# Designing a Minibinder for a TetR C-Terminal Domain

A tyrosine on a loop is the landmark of this binding site, which also spans several helices and a second loop. The target is an Actinomycetota protein containing a tetracycline repressor TetR C-terminal domain, and the binder has 93 residues. All structures and outcomes here come from a computational model and remain unverified by experiment.

Target sequence: MTVDERHVFAALADELIPRAQGMPSASEAEVPTVWLDVALHARPDLIGPLREAIARAGTTAPRDSLEKLNSAHGQLFDALTTATAGAYLLNPDVRRLIGYPGQVPHPLTDDTAEYFDLLEKVVERGEIYRHASG

Starting binder: GRYKLLSWESDDIDMEMFLDEDDDDDDDDTLSIKVIVYDPELTDLVTNMAQSFGKAFVALFFPDRPWELSSTITEDDDGNDVIHIKVKVTDNN

Backbone model:
């Protein structure tokens, strides 16, 4: 991701996850810089669609870009929201702000790539994500 | 019990996220995301984003458990769209 691509992505991500009472914006949570790279390392298949979404958005107003992507390029929009939401939730400070009591007793390792792999293996509504039940 | 996980308020949306745990019945835990959308042009976009957020949440906090996602849209008394996302996390039993 180039510096210019990151600037465009940051504007889109901040429109998707704006600063709100009690929660940081995407940029404040370091999504465009730190956590996006972690998410894309886990899901390299998202890189192409994400870069295409960024290119189509260009310097256009972020809300207008998101509306166009959602209406005309749903697969690109889905890649954008997946990378943004996943990266946001990977931030430990974001997870701490979520009010789930106590730590999940599961051993959470520093295997963020494996969390995105689990998402991919889910069988569901025929989107790019599936969640299998055993 | 119900846990309030997240409250997210902005000029365009208000979002709340809850987890309903049923300790007496290990068959389901339900993540609920409710979003009030004040700009109707945003409803489809916010629905997609809220769905992705819910999927990412359950994949991270409930690894290895199957889940199903559903969404509906209703209208509040003020005419705003209200998005209801439910992610039901089940056991393998």
């Amino acid at each position: 991701m180039t510096v210019d691509e990151r600037h465009v992505f940051a504007a889109l991500a901040d429109e998707l996850i704006p600063r709100a009472q009690g929660m940081p914006s995407a940029s404040e949570a370091e999504v465009p810089t730190v956590w996006l790279d972690v998410a894309l390392h886990a899901r390299p298949d998202l890189i192409g669609p994400l870069r295409e979404a960024i290119a189509r958005a260009g310097t256009t107003a972020p809300r207008d870009s998101l509306e166009k992507l959602n209406s005309a390029h749903g697969q690109l929009f889905d890649a954008l929201t997946t990378a943004t939401a996943g990266a946001y939730l990977l931030n430990p400070d974001v997870r701490r702000l979520i009010g789930y009591p106590g730590q999940v007793p599961h051993p959470l390792t520093d295997d963020t790539a494996e969390y995105f792999d689990l998402l991919e293996k889910v069988v569901e509504r025929g989107e790019i994500y599936r969640h299998a039940s055993g | 019990g119900r846990y309030k996980l997240l409250s997210w308020e902005s000029d365009d949306i208000d979002m709340e996220m809850f987890l309903d745990e049923d300790d007496d019945d290990d068959d389901d835990d339900t993540l609920s995301i409710k979003v009030i959308v004040y700009d109707p042009e945003l409803t489809d976009l916010v629905t997609n984003m809220a769905q992705s957020f819910g999927k990412a949440f359950v994949a991270l906090f409930f690894p290895d458990r199957p889940w199903e996602l559903s969404s509906t849209i209703t209208e509040d008394d003020d005419g705003n769209d209200v998005i209801h996302i439910k992610v039901k996390v089940t056991d393998n039993n």

The landmark, target Y100, meets binder L5, L19, E21, F61 and F62. The binder's helix lies along the target's helices, and its first strand runs beside the loop bearing target Q21. Every mutation is made in the binder, and each mutant is compared with the parent sequence, the best design so far.

## The middle of the binder helix

With M to E at position 49 and S to E at position 70, the binder's predicted hold on the target loosens greatly. M49 rests against target L16, I17 and T81, whereas S70 has no steady contact. The mutant cannot be placed reliably on the target. Burying a charge in this largely nonpolar patch is a plausible cause, though the two mutations are not separated.

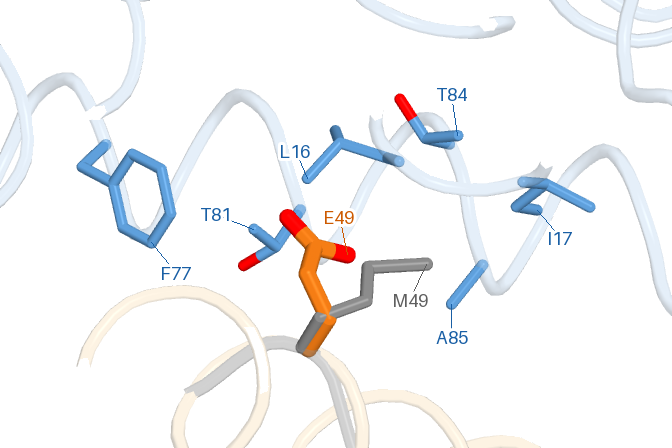
M to E at position 49, overlaid on the earlier pose near target L16, I17 and T81, with the old side chain gray, the new one orange and target residues blue. The close-ups each come from a single predicted structure, whose polar contacts are dashed; a bond that most other predictions lack is treated as absent in the text.

Under M to F at position 49, predicted affinity moves sharply upward. F49 keeps the same partners, the binder shifts, and its D44 gains a hydrogen bond to target N70. A broad, rigid ring probably fills the patch better than flexible methionine. This mutant becomes the parent sequence.

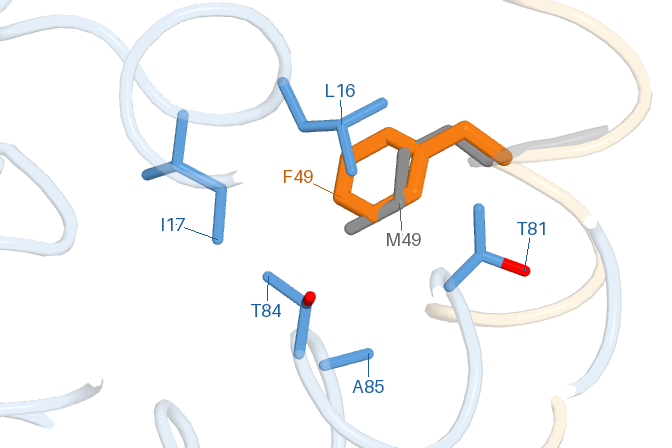
M to F at position 49, beside target L16, I17 and T81.

## The flanking loops and the helix face

For S to A at position 10 with D to R at position 25, predicted binding stays about level. Although the pose shifts, A10 only grazes target P18 and A20, much as serine grazes P18. Position 25 has no steady contact with either charge.

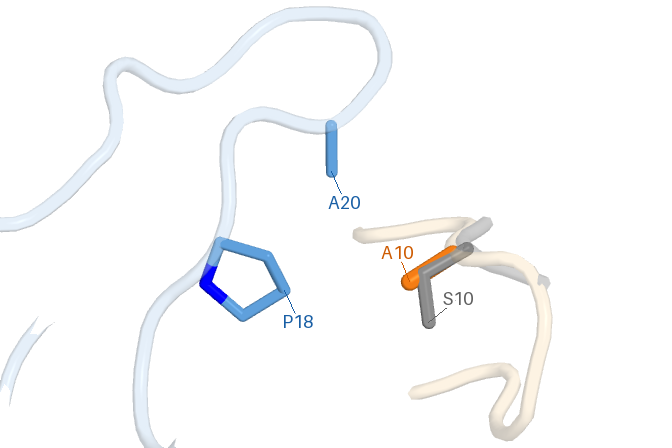
S to A at position 10, near target P18 and A20, with the old binder overlaid on the new pose.

If W to M at position 8 and A to V at position 56 were made, binding would probably improve. As the binder shifts, position 8 keeps target A20 and exchanges P18 for M23. V56 keeps target A85 and adds T82. Flexible methionine may suit the loop, and valine may fill space left by alanine, but their contributions cannot be separated. Both enter the parent sequence.

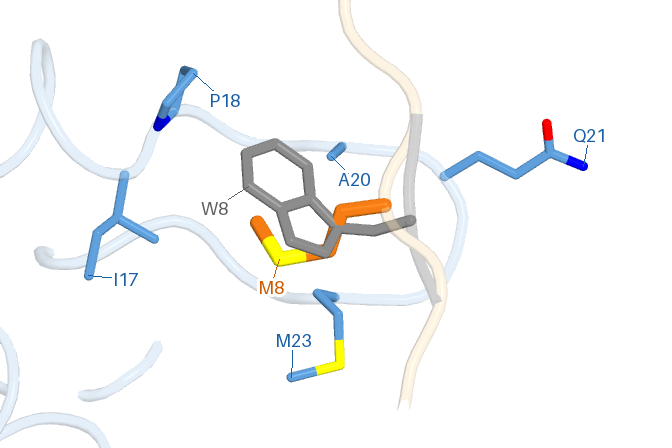
W to M at position 8, among target P18, A20 and M23.

Consider S to A at position 10 with F to L at position 62, a pair expected to leave binding about the same. A10 remains peripheral, and L62 only brushes target Y100 and R125, giving up phenylalanine's closer contact with Y100. New contacts in the shifted pose, including a salt bridge from binder D64 to target K121, may compensate. The parent sequence stays.

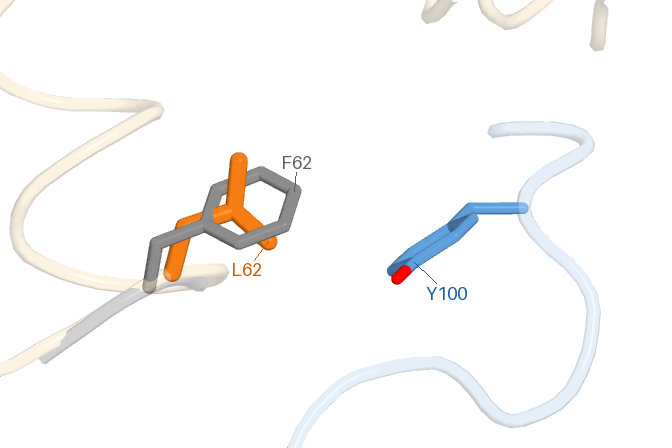
F to L at position 62, beside target Y100, with the old binder overlaid on the new pose.

With S to D at position 7, L to R at position 19 and F to Y at position 57, the modelled hold loosens. Position 7 remains marginal. R19 loses leucine's contact with target Y100 and merely skims Q103, while Y57 keeps target L89 but loses I98. The pose shifts, and binder L5 and F62 also leave Y100. Added polarity probably disrupts this hydrophobic cluster, though no single mutation can be blamed.

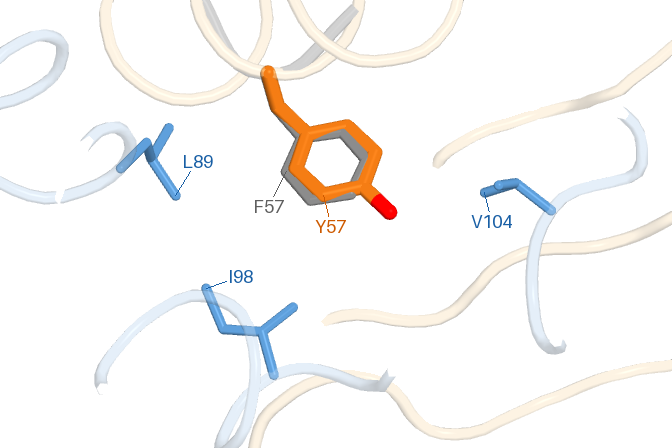
F to Y at position 57, near target L89 and I98, with the old binder overlaid on the new pose.

## The start of the helix and the strands

Under S to A at position 10, L to I at position 45 and F to L at position 62, computed affinity moves upward. A10 and L62 again make only light contact, while I45 meets target L66, E67 and F77, just as leucine does. Because the other two mutations are neutral as a pair, isoleucine is the likely source of the gain. Its branching may fit better, but the contacts do not show why. All three join the parent sequence.

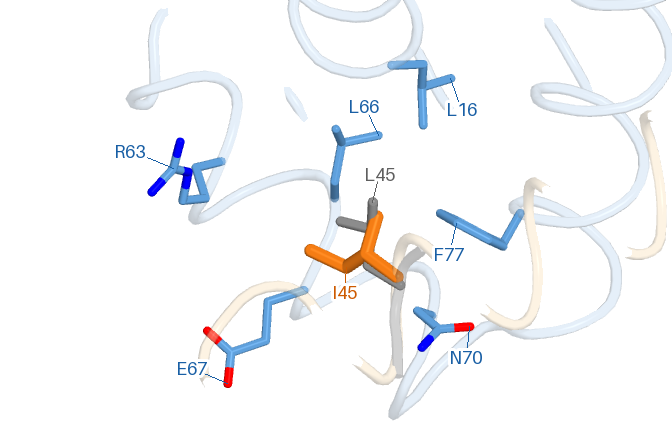
L to I at position 45, beside target L66, E67 and F77, with the old binder overlaid on the new pose.

For I to F at position 13, predicted binding is essentially unchanged. The ring reaches target P18, which isoleucine does not, and binder W67 gains contact with target G126. Aromatic rings often pair well with proline, but this one may be too peripheral to matter.

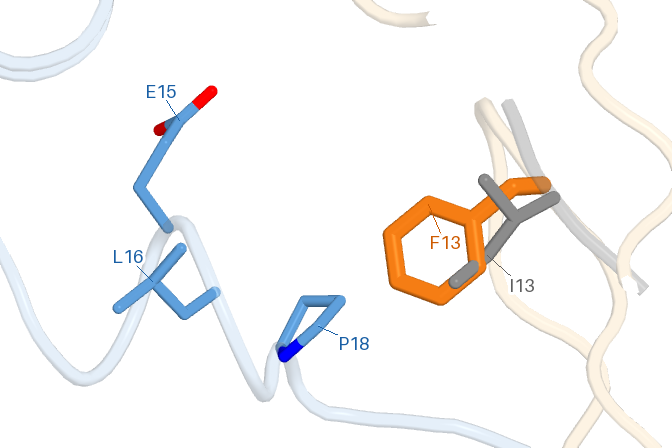
I to F at position 13, near target E15, L16 and P18.

If D to S at position 44 were made, binding would probably be unaffected. In the current parent sequence, D44 only brushes target N70. Serine forms a hydrogen bond with it, and binder I45 also reaches N70. Such a bond may simply replace one with water.

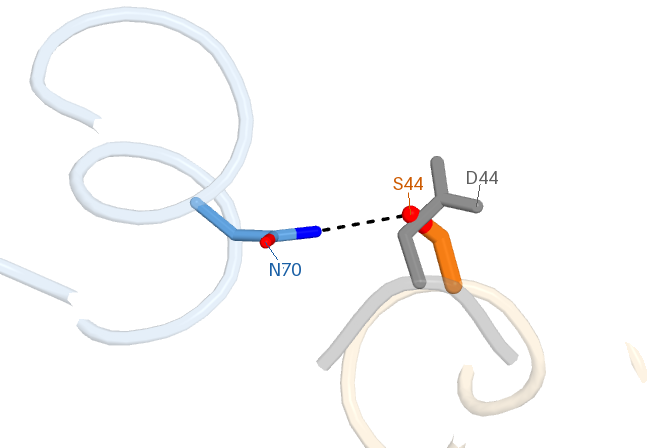
D to S at position 44, beside target N70.

Consider T to S at position 72, which is predicted to leave binding alone. Neither side chain at this strand position steadily contacts the target. Elsewhere, binder F61 gains contact with target L89, without evident benefit.

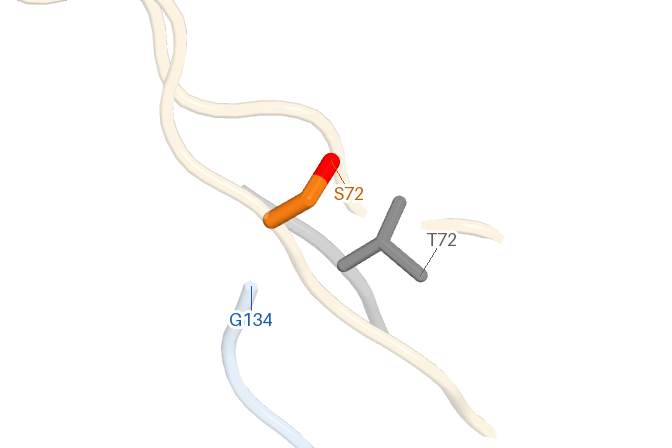
T to S at position 72, shown with target G134.

With L to M at position 6, the predicted hold is about the same. Both residues lie against target M23, which appears to accept either of these similarly sized nonpolar groups.

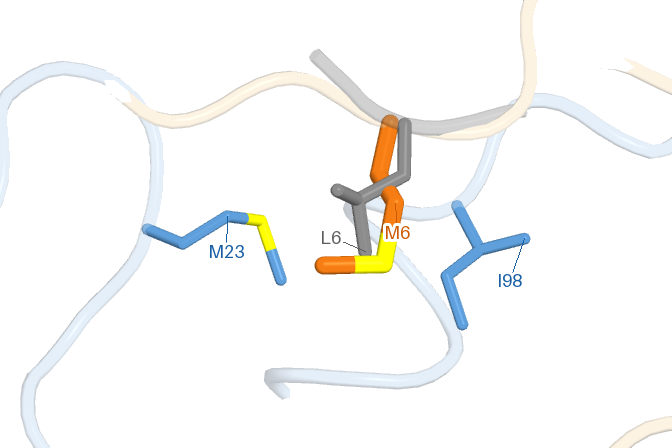
L to M at position 6, near target M23 and I98.

## The rim of the interface

Under I to F at position 13, E to S at position 41 and D to P at position 91, modelled affinity hardly moves. F13 again reaches target P18, S41 gains a glancing contact with target R63, and position 91 stays out of contact. The main packing is presumably undisturbed.

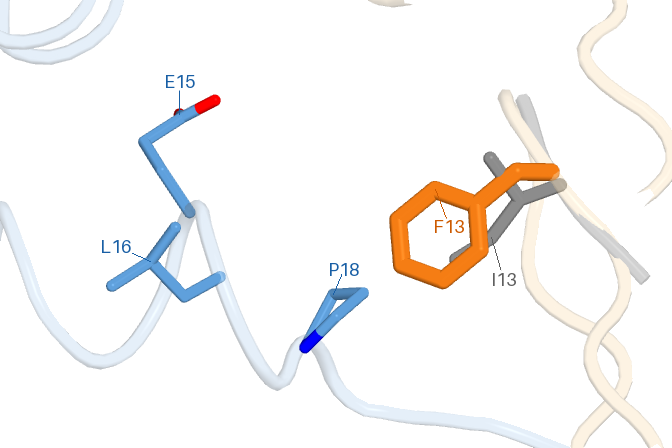
I to F at position 13, shown with target E15, L16 and P18.

For K to D at position 4 with I to F at position 13, the prediction is again little change. F13 meets target P18 as before. Position 4 only skims target G99 with either charge, suggesting that the reversal matters little.

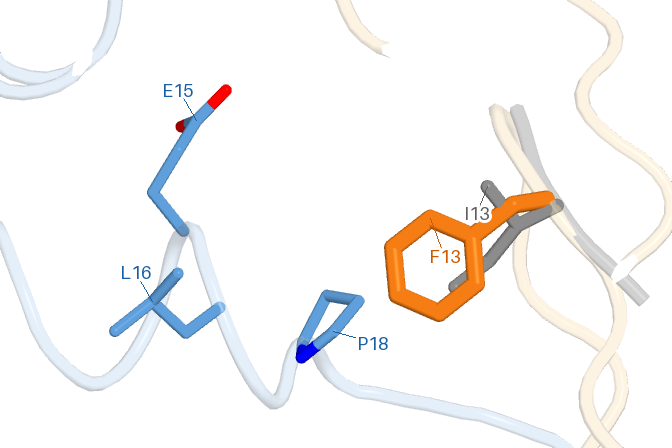
I to F at position 13, with target P18 and nearby E15 and L16.

If E to S at position 41 and D to S at position 44 were made, binding would probably stay level. The pose shifts and S44 again hydrogen-bonds to target N70, while position 41 has no steady partner. Neither acidic group seems necessary. The parent sequence is still unchanged.

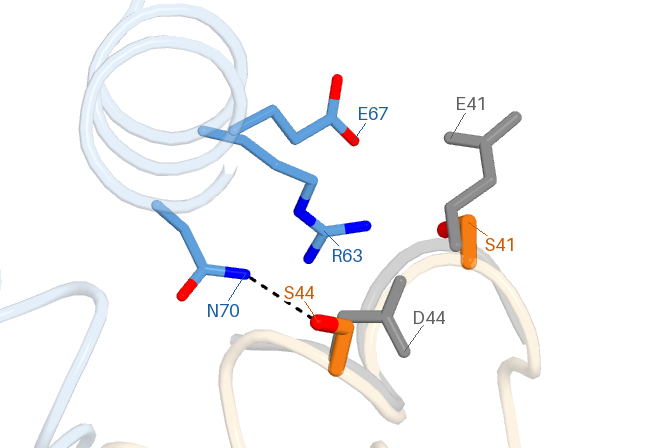
E to S at position 41 and D to S at position 44, near target R63, E67 and N70.

## The far end of the helix

Consider F to M at position 57, A to L at position 59 and R to E at position 65, which are predicted to worsen binding greatly. M57 retains target L89 and I98, L59 newly reaches target L119 and V122, and position 65 remains out of contact. Binder F49 and L60 gain contacts, but V56 loses target T82. Losing the ring or crowding the helix could be responsible, although the contacts do not explain so large a drop.

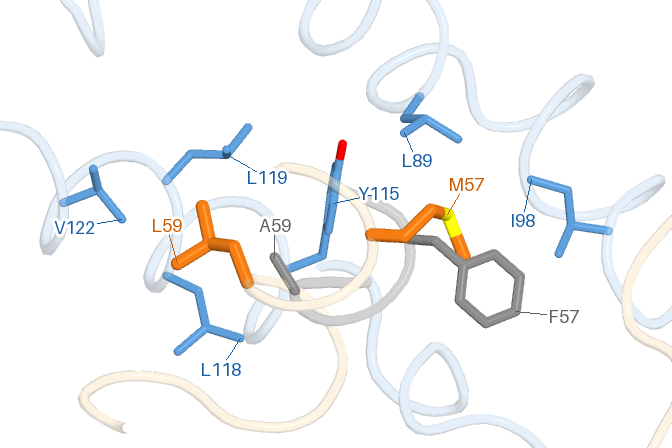
F to M at position 57 and A to L at position 59, near target L89, I98, L119 and V122.

With K to M at position 55 and R to Y at position 65, the predicted hold loosens. M55 reaches target V123 where lysine has no steady contact, position 65 still has none, and binder Y3 loses target P101. Both this mutant and the previous one replace R65, so it may have an indirect role, but neither isolates it.

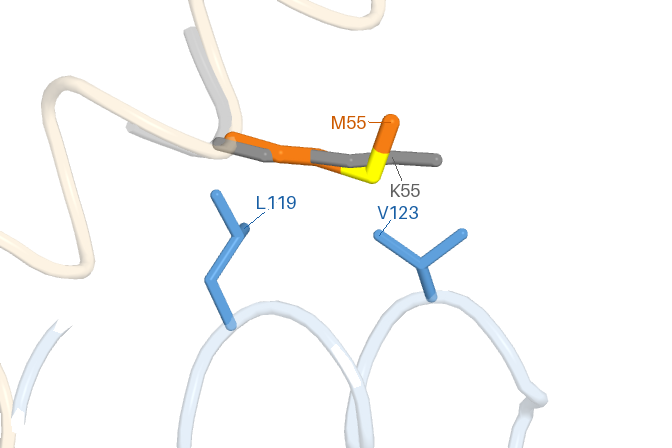
K to M at position 55, near target L119 and V123.

## What the target asks of a binder

The best design is the final parent sequence, carrying M8, A10, I45, F49, V56 and L62. It is predicted to bind far better than the starting binder, with a confidently modelled interface.

Final binder: GRYKLLSMEADDIDMEMFLDEDDDDDDDDTLSIKVIVYDPELTDIVTNFAQSFGKVFVALFLPDRPWELSSTITEDDDGNDVIHIKVKVTDNN

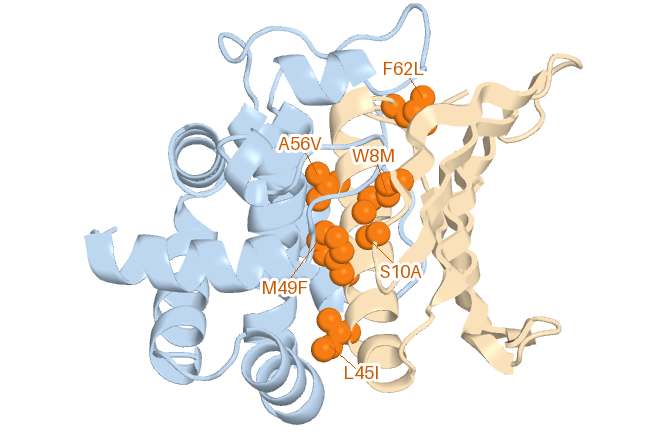
The final complex, with the target pale blue, the binder pale orange and side chains that differ from the start as orange spheres.

The predictions favor a well-fitted hydrophobic helix face. The clearest preference is phenylalanine at binder position 49, against target L16, I17 and T81, followed by isoleucine at 45, against L66, E67 and F77. Binder V56, over target T82 and A85, is favored together with M8, against target A20 and M23. Binder F53 and F57 cover target L89, while nonpolar L5, L19 and F61 surround target Y100.

Polar contacts in the final model, not tested directly, include salt bridges from binder D12 and D39 to target R63. Binder E21, N48 and S52 hydrogen-bond to target Y100, N70 and T81, respectively.

The predictions discourage charge at position 49, added polarity at 19 and 57, and the combinations that replace R65 while extending nonpolar contact from 55 or 59, though each warning rests on multiple mutations. Extra contacts with target P18 or N70 bring no predicted gain by themselves, so fit within the hydrophobic patches appears to matter most.